# Edits to a minibinder against cytidine deaminase

The binder covered a patch of an Actinomycetes cytidine deaminase where an exposed strand, bearing a tryptophan and a leucine, lay among helices and loops rich in acidic residues. The binder itself was a minibinder of 92 residues. All structures and outcomes here were predicted, and none came from a measurement.

Target sequence: MDPTDIDWDALLSEAIDAMRHAYCPYSNFPVGAAGLTADGWLVSGCNVENAGYGVTLCAECGMVSDLIRSGGGALVAVVAVNGNEEPVAPCGRCRQLIYEHGGPSCMVLMPDGVAPMTEVLPGAFGPHDLADVAAGPTQASSNKKEGHDGSL

Starting binder sequence: SEKMRKVLRVYELALRELPGAKLTHELRGDRFWVILLVPRDIDDPRELDRFVRRRVNRAMRNVRREFPGIGIYAMLEPDQDGYAKVWLTGKL

In silico complex, binder last:
Amino acid sequence: MDPTDIDWDALLSEAIDAMRHAYCPYSNFPVGAAGLTADGWLVSGCNVENAGYGVTLCAECGMVSDLIRSGGGALVAVVAVNGNEEPVAPCGRCRQLIYEHGGPSCMVLMPDGVAPMTEVLPGAFGPHDLADVAAGPTQASSNKKEGHDGSL
Amino acid sequence: SEKMRKVLRVYELALRELPGAKLTHELRGDRFWVILLVPRDIDDPRELDRFVRRRVNRAMRNVRREFPGIGIYAMLEPDQDGYAKVWLTGKL
């Protein structure tokens, strides 16, 4: 997707709206995230803090949950905003989440401008890397011990 | 105006795909909204959402075909009173 074709104002508005629903009683640092799918749907989420700091959910987690609940699809653009309504960089975990659903060409509005995921998370581990390992024998069990077929 | 003519065409294309929906529209500058309240005629909420998404996607494809430079996007919200609410919005 050409970055100039992305309606970043629509994404920012949705991220800001989501940010206003954030649950952040401990940090007072709200974050909202919004994404655009390849078929033109907006999805969003906000951060959800926890007293156990290690289980806090980033806004991008909620955004990806909304993506799947709303029917799925590829992310082509993402932005997250803070309480000043300014773009913030996704954390490392959230960069991996965005990469899983958007791939290398997904555009992210970073504090210093729009960048593709190839720049945001270089050398990312993705579903393609699992495919070679998951390819097992294609007709194992067919003629031996169990009377089971290998369909399951 | 030319902009309003485009918005009314978006409205028409959306209504064609979802003829039972209640629709409103608004234009402010070069940004538009077409809001659809789609009756929940399908009991399964996930089946309804898939149906609505499929029809909205057809409407958006037809809009982009007719107006190649248009920005159009959709958002599905849970709604009350037995409707699914869909926002079609973007830039002319």

In the starting model, the binder's third strand paired with the target backbone at Gly40 and Leu42, while its second helix lay over target Trp41. Each step was compared with the best design so far.

Step 1. Isoleucine in place of binder Leu36 was computed to be neutral. Neither side chain made a lasting contact with the target from this site in the second strand, so moving the branch point probably mattered little. Leucine stayed.

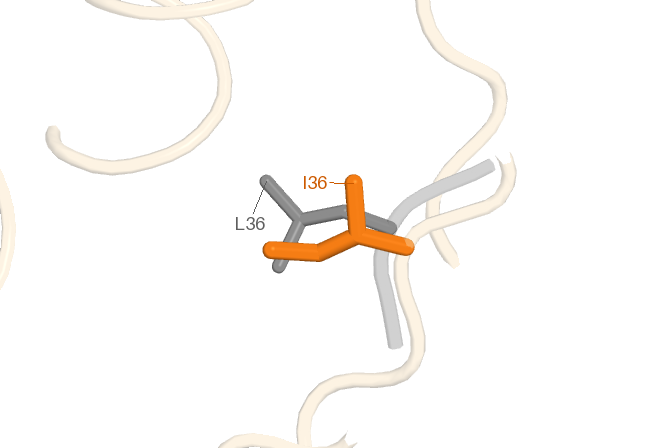
Isoleucine (orange) in place of binder Leu36 (gray), with target residues, blue in other close-ups, too distant to be drawn. Only one of the repeated predictions is pictured each time, with dashes for its possible hydrogen bonds; the discussion ignores those that don't recur across predictions.

Step 2. In the third strand, isoleucine in place of Ala74 was computed to be strongly unfavorable. Alanine had rested against target Trp41 while its backbone hydrogen-bonded to Gly40 and Leu42. The variant could not be placed reliably on the target, perhaps because a bulky, branched side chain held the paired strands apart. Alanine was kept.

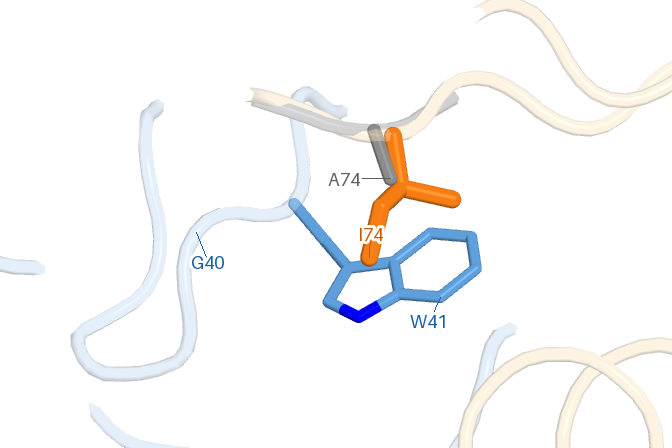
Isoleucine in place of Ala74, laid onto the earlier design's pose beside target Gly40 and Trp41.

Step 3. Valine in place of Met60, in the second helix, was also computed to be strongly unfavorable and was dropped. Methionine had packed against target Trp41, whereas the variant had no dependable binding geometry. Valine may have been too short to reach the ring, and its branching next to the backbone is a poor fit for helices.

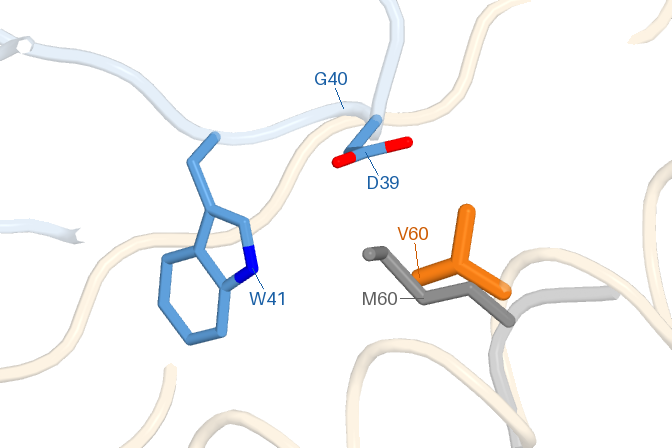
Valine in place of Met60, with target Asp39, Gly40 and Trp41.

Step 4. Leucine in place of Met60 gave an unfavorable computed result, though less so than valine. Again no trustworthy arrangement replaced the one with methionine on target Trp41. Since leucine is hydrophobic and suits helices, the result suggested a need for methionine's reach or unbranched shape. Met60 remained.

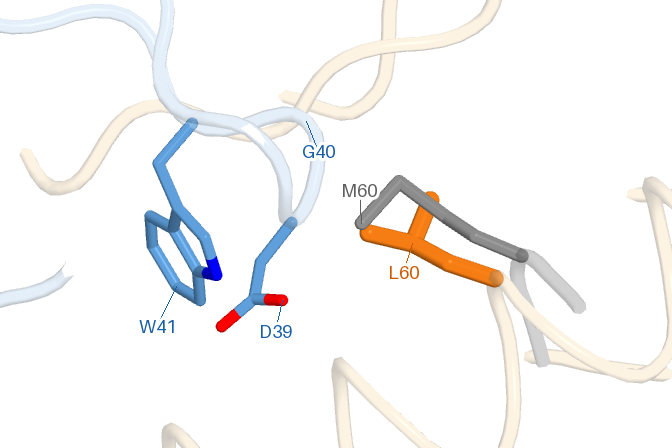
Leucine in place of Met60, with target Asp39, Gly40 and Trp41.

Step 5. Lysine in place of Met75, in the third strand, was computed to be strongly favorable. Methionine had only leaned against target Glu14. Lysine preserved that packing and added a salt bridge to the same residue, so the gain plausibly came from giving an acidic neighbor a positive partner. This became the best design so far.

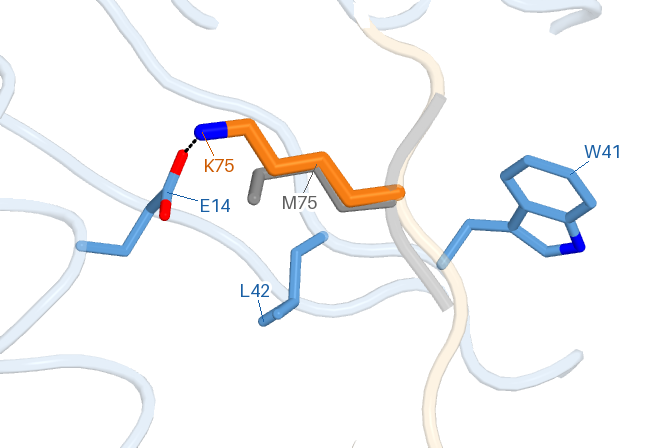
Lysine in place of Met75, with target Glu14, Trp41 and Leu42.

Step 6. Isoleucine in place of Val56 made no appreciable computed difference. Both residues touched target Trp41 from the second helix, and the extra carbon apparently added little. Valine was retained.

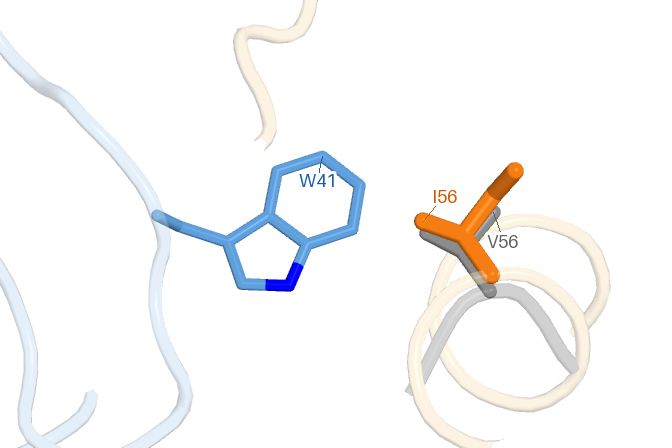
Isoleucine in place of Val56, beside target Trp41.

Step 7. In the fourth strand, arginine in place of Trp87 was computed to be strongly favorable. Tryptophan had made no persistent contact, but arginine formed a salt bridge with target Glu14. Binder Lys75 gave up its own bridge to Glu14 and settled against target Leu42, and in this design its charged partner was target Asp66. Engaging separate acids with the two basic side chains may explain the gain. Arg87 was carried forward with Lys75.

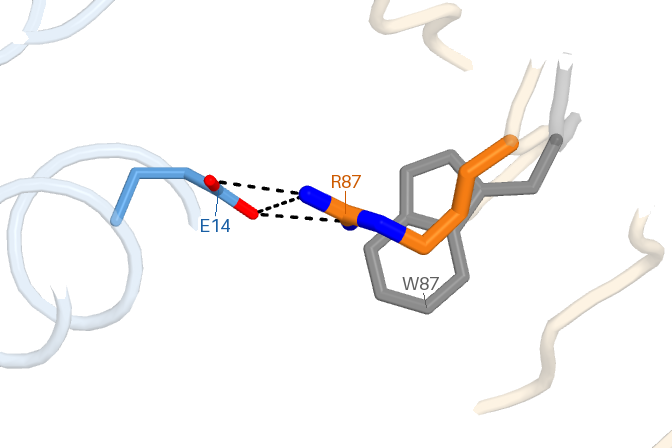
Arginine in place of Trp87, beside target Glu14.

Step 8. The computed effect of leucine in place of Arg31, in the second strand, was negligible. The salt bridge to target Asp7 disappeared and leucine found no stable partner, while binder Tyr73 gained packing against target Ala10 and Gly40. Either the bridge contributed little or the new packing offset its loss. Arg31 stayed.

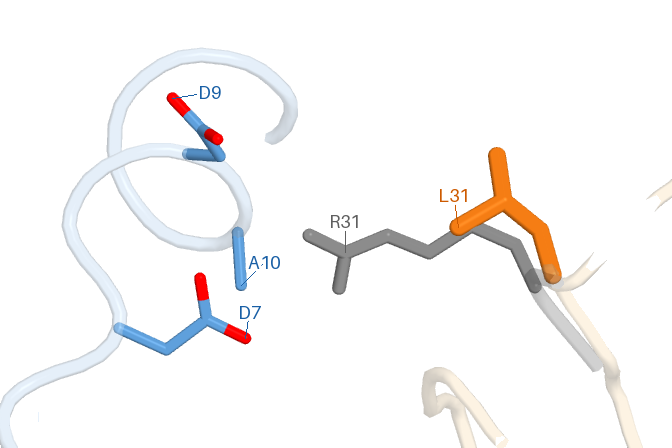
Leucine in place of Arg31, with target Asp7, Asp9 and Ala10.

Step 9. Glutamate in place of Arg87 was computed to be unfavorable. Position 87 lost its salt bridge to target Glu14 and no longer engaged the target, as might be expected of an acid near another acid. Binder Lys75 returned to Glu14 at the expense of its bridge to target Asp66, suggesting that one basic residue could not serve both. Arginine was kept.

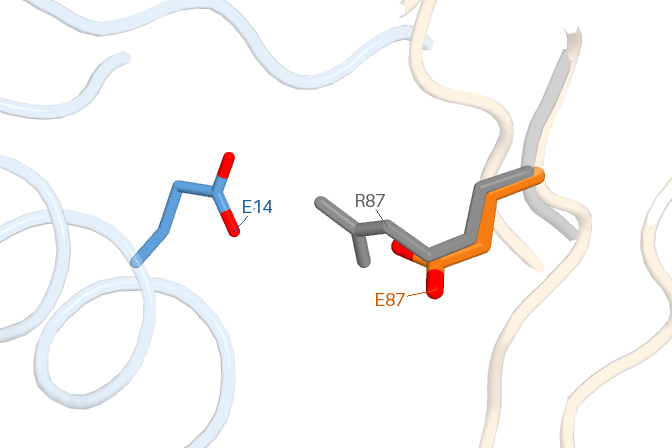
Glutamate in place of Arg87, beside target Glu14.

Step 10. Tyrosine in place of Arg53, in the second helix, came out as unfavorable in the computation. Arginine had formed a salt bridge with target Asp39, lain against Trp41 and hydrogen-bonded to the backbone of Ser70 and Gly72. Tyrosine packed against Trp41 and Ser70 and kept the Ser70 bond, but lost the links to Asp39 and Gly72. Binder Asn57 also lost its bond to Asp39. Aromatic packing seemed a poor substitute for this polar network, and the edit was set aside.

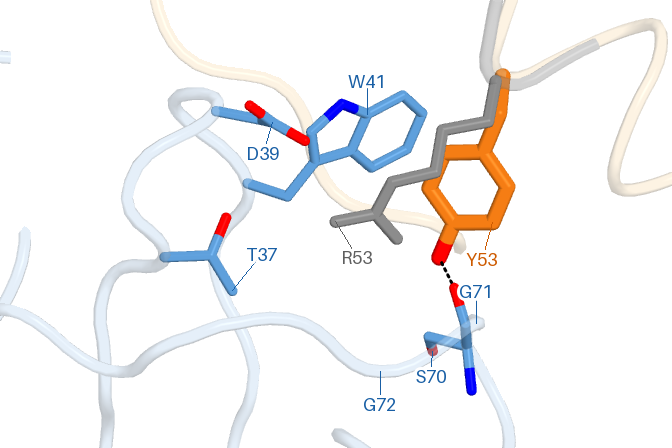
Tyrosine in place of Arg53, with target Thr37, Asp39, Trp41, Ser70, Gly71 and Gly72.

Step 11. Arginine in place of Tyr73 was computed to be strongly unfavorable. From the third strand, tyrosine had covered target Asp7, Leu36 and Leu42; with arginine, the binder's position became uncertain. The target leucines probably suited a ring better than a charged group, despite the acid nearby. Tyrosine remained.

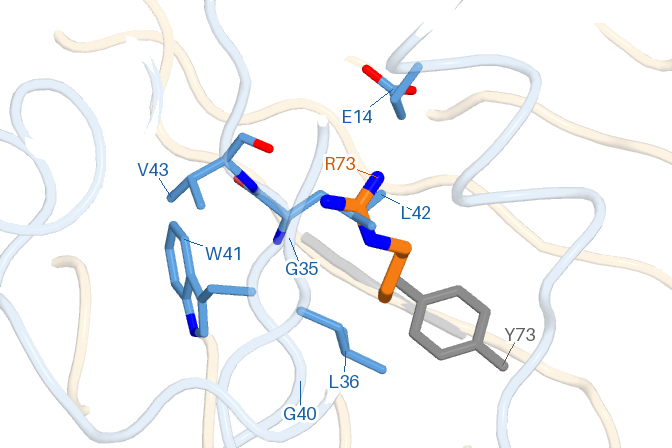
Arginine in place of Tyr73, laid onto the earlier design's pose near target residues including Glu14, Leu36, Trp41 and Leu42.

Step 12. Isoleucine in place of binder Leu36, now alongside Lys75 and Arg87, was again computed to be neutral. The position still had no regular contact with the target, and the edit was not adopted.

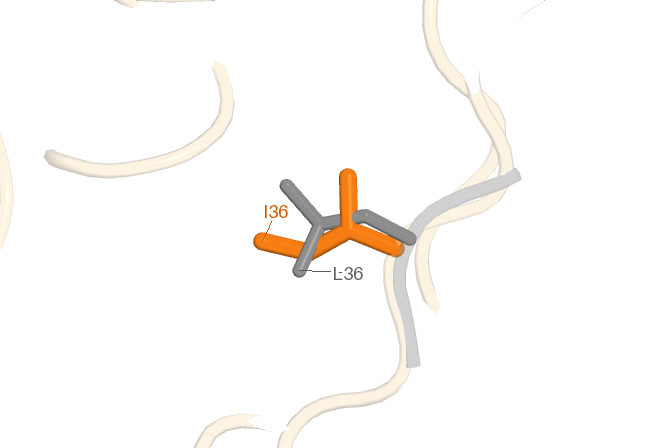
Isoleucine in place of binder Leu36, with no target residue near enough to be drawn.

Step 13. A repeat of isoleucine in place of Val56 left the computed outcome essentially unchanged. Either side chain rested on target Trp41, as in step 6, and valine stayed.

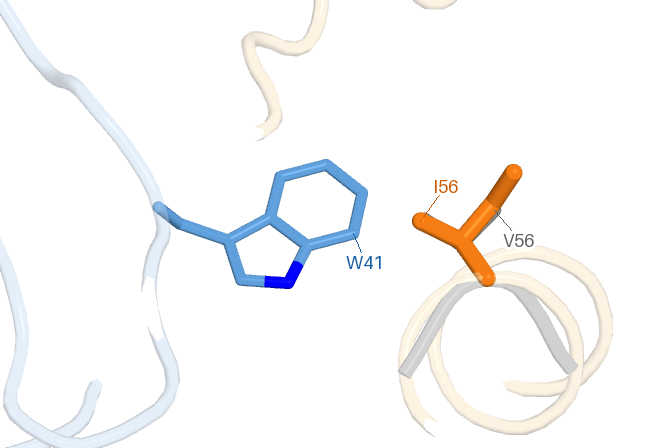
Isoleucine in place of Val56, next to target Trp41.

Step 14. Phenylalanine in place of Leu76, in the third strand, was computed to be neither favorable nor unfavorable. In the best design so far, leucine lay against target Ser70. Phenylalanine reached both Ser70 and Trp41, and binder Tyr73 picked up target Ala10. The added contacts brought no predicted benefit, so leucine was retained.

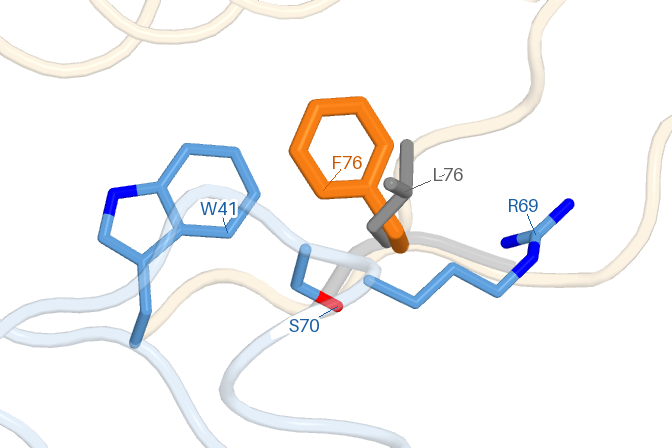
Phenylalanine in place of Leu76, with target Trp41, Arg69 and Ser70.

Step 15. Valine in place of Leu76 was likewise computed to be neutral. It too touched target Trp41 as well as Ser70, and binder Lys75 gained a hydrogen bond to target Ser44. The site appeared to accept hydrophobic side chains of quite different sizes. Leu76 stayed.

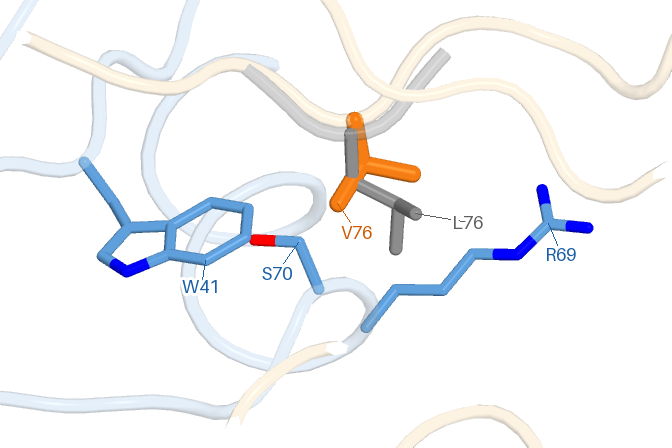
Valine in place of Leu76, with target Trp41, Arg69 and Ser70.

Step 16. With lysine in place of Met60, the computed result was about level. Methionine's packing against target Trp41 gave way to hydrogen bonds with the backbone of Asp39 and Gly40. Unlike valine and leucine, lysine shares methionine's long, unbranched shape, which may explain the tolerance, although those edits were made before Lys75 and Arg87 were present. Methionine was kept.

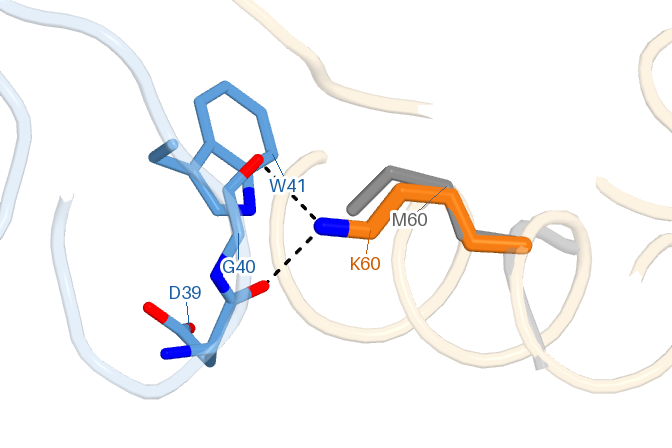
Lysine in place of Met60, with target Asp39, Gly40 and Trp41.

Step 17. In the second helix, leucine in place of Asn57 was computed to be unfavorable. Asparagine had hydrogen-bonded to target Asp39 and Trp41, whereas leucine could only press against them. Binder Val86 also lost contact with Trp41, though Lys75 gained a hydrogen bond to target Ser44. As the two side chains are similar in size, the missing amide was the likely cause. Asparagine remained.

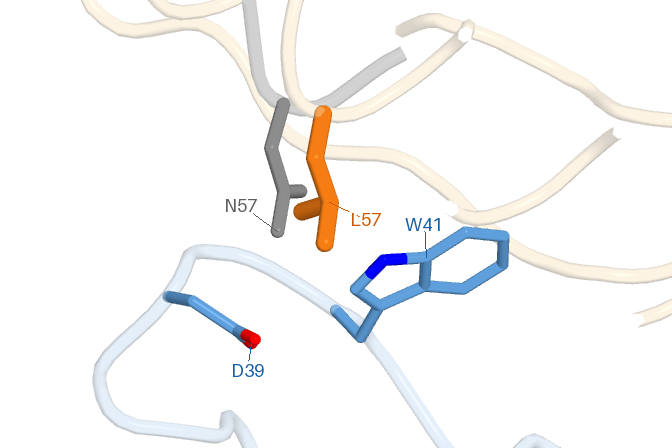
Leucine in place of Asn57, with target Asp39 and Trp41.

The best design overall was the variant from step 7, with lysine in place of Met75 and arginine in place of Trp87. It was computed to be far more favorable than the start, and its interface was predicted with confidence.

Final binder sequence: SEKMRKVLRVYELALRELPGAKLTHELRGDRFWVILLVPRDIDDPRELDRFVRRRVNRAMRNVRREFPGIGIYAKLEPDQDGYAKVRLTGKL

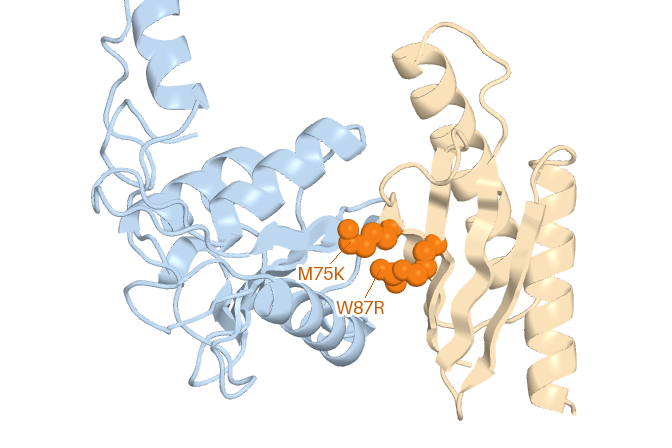
The whole final complex, with the target pale blue, the binder pale orange and the side chains that differ from the start as orange spheres.

Against this target, the predictions favored a binder strand paired with the backbone of target Gly40 and Leu42, with a small residue at binder position 74 and an aromatic ring at 73 over the target's leucines. Around target Asp39 and Trp41, they favored arginine at binder position 53, a hydrogen-bonding amide at 57 and a long, unbranched side chain at 60. The large predicted gains came with basic residues at binder positions 75 and 87, which faced target Asp66 and Glu14 in the final model.

Binder positions 31, 36, 56 and 76 tolerated the edits tried, without benefit. The predictions disfavored branched bulk at 74, shorter branched residues at 60, an acid at 87, and trading polar bonds for packing at 53 or 57. They also disfavored arginine at 73, so even on this acidic surface, added positive charge appeared to help only where it could pair with an acid without removing the ring that covered the target's leucines.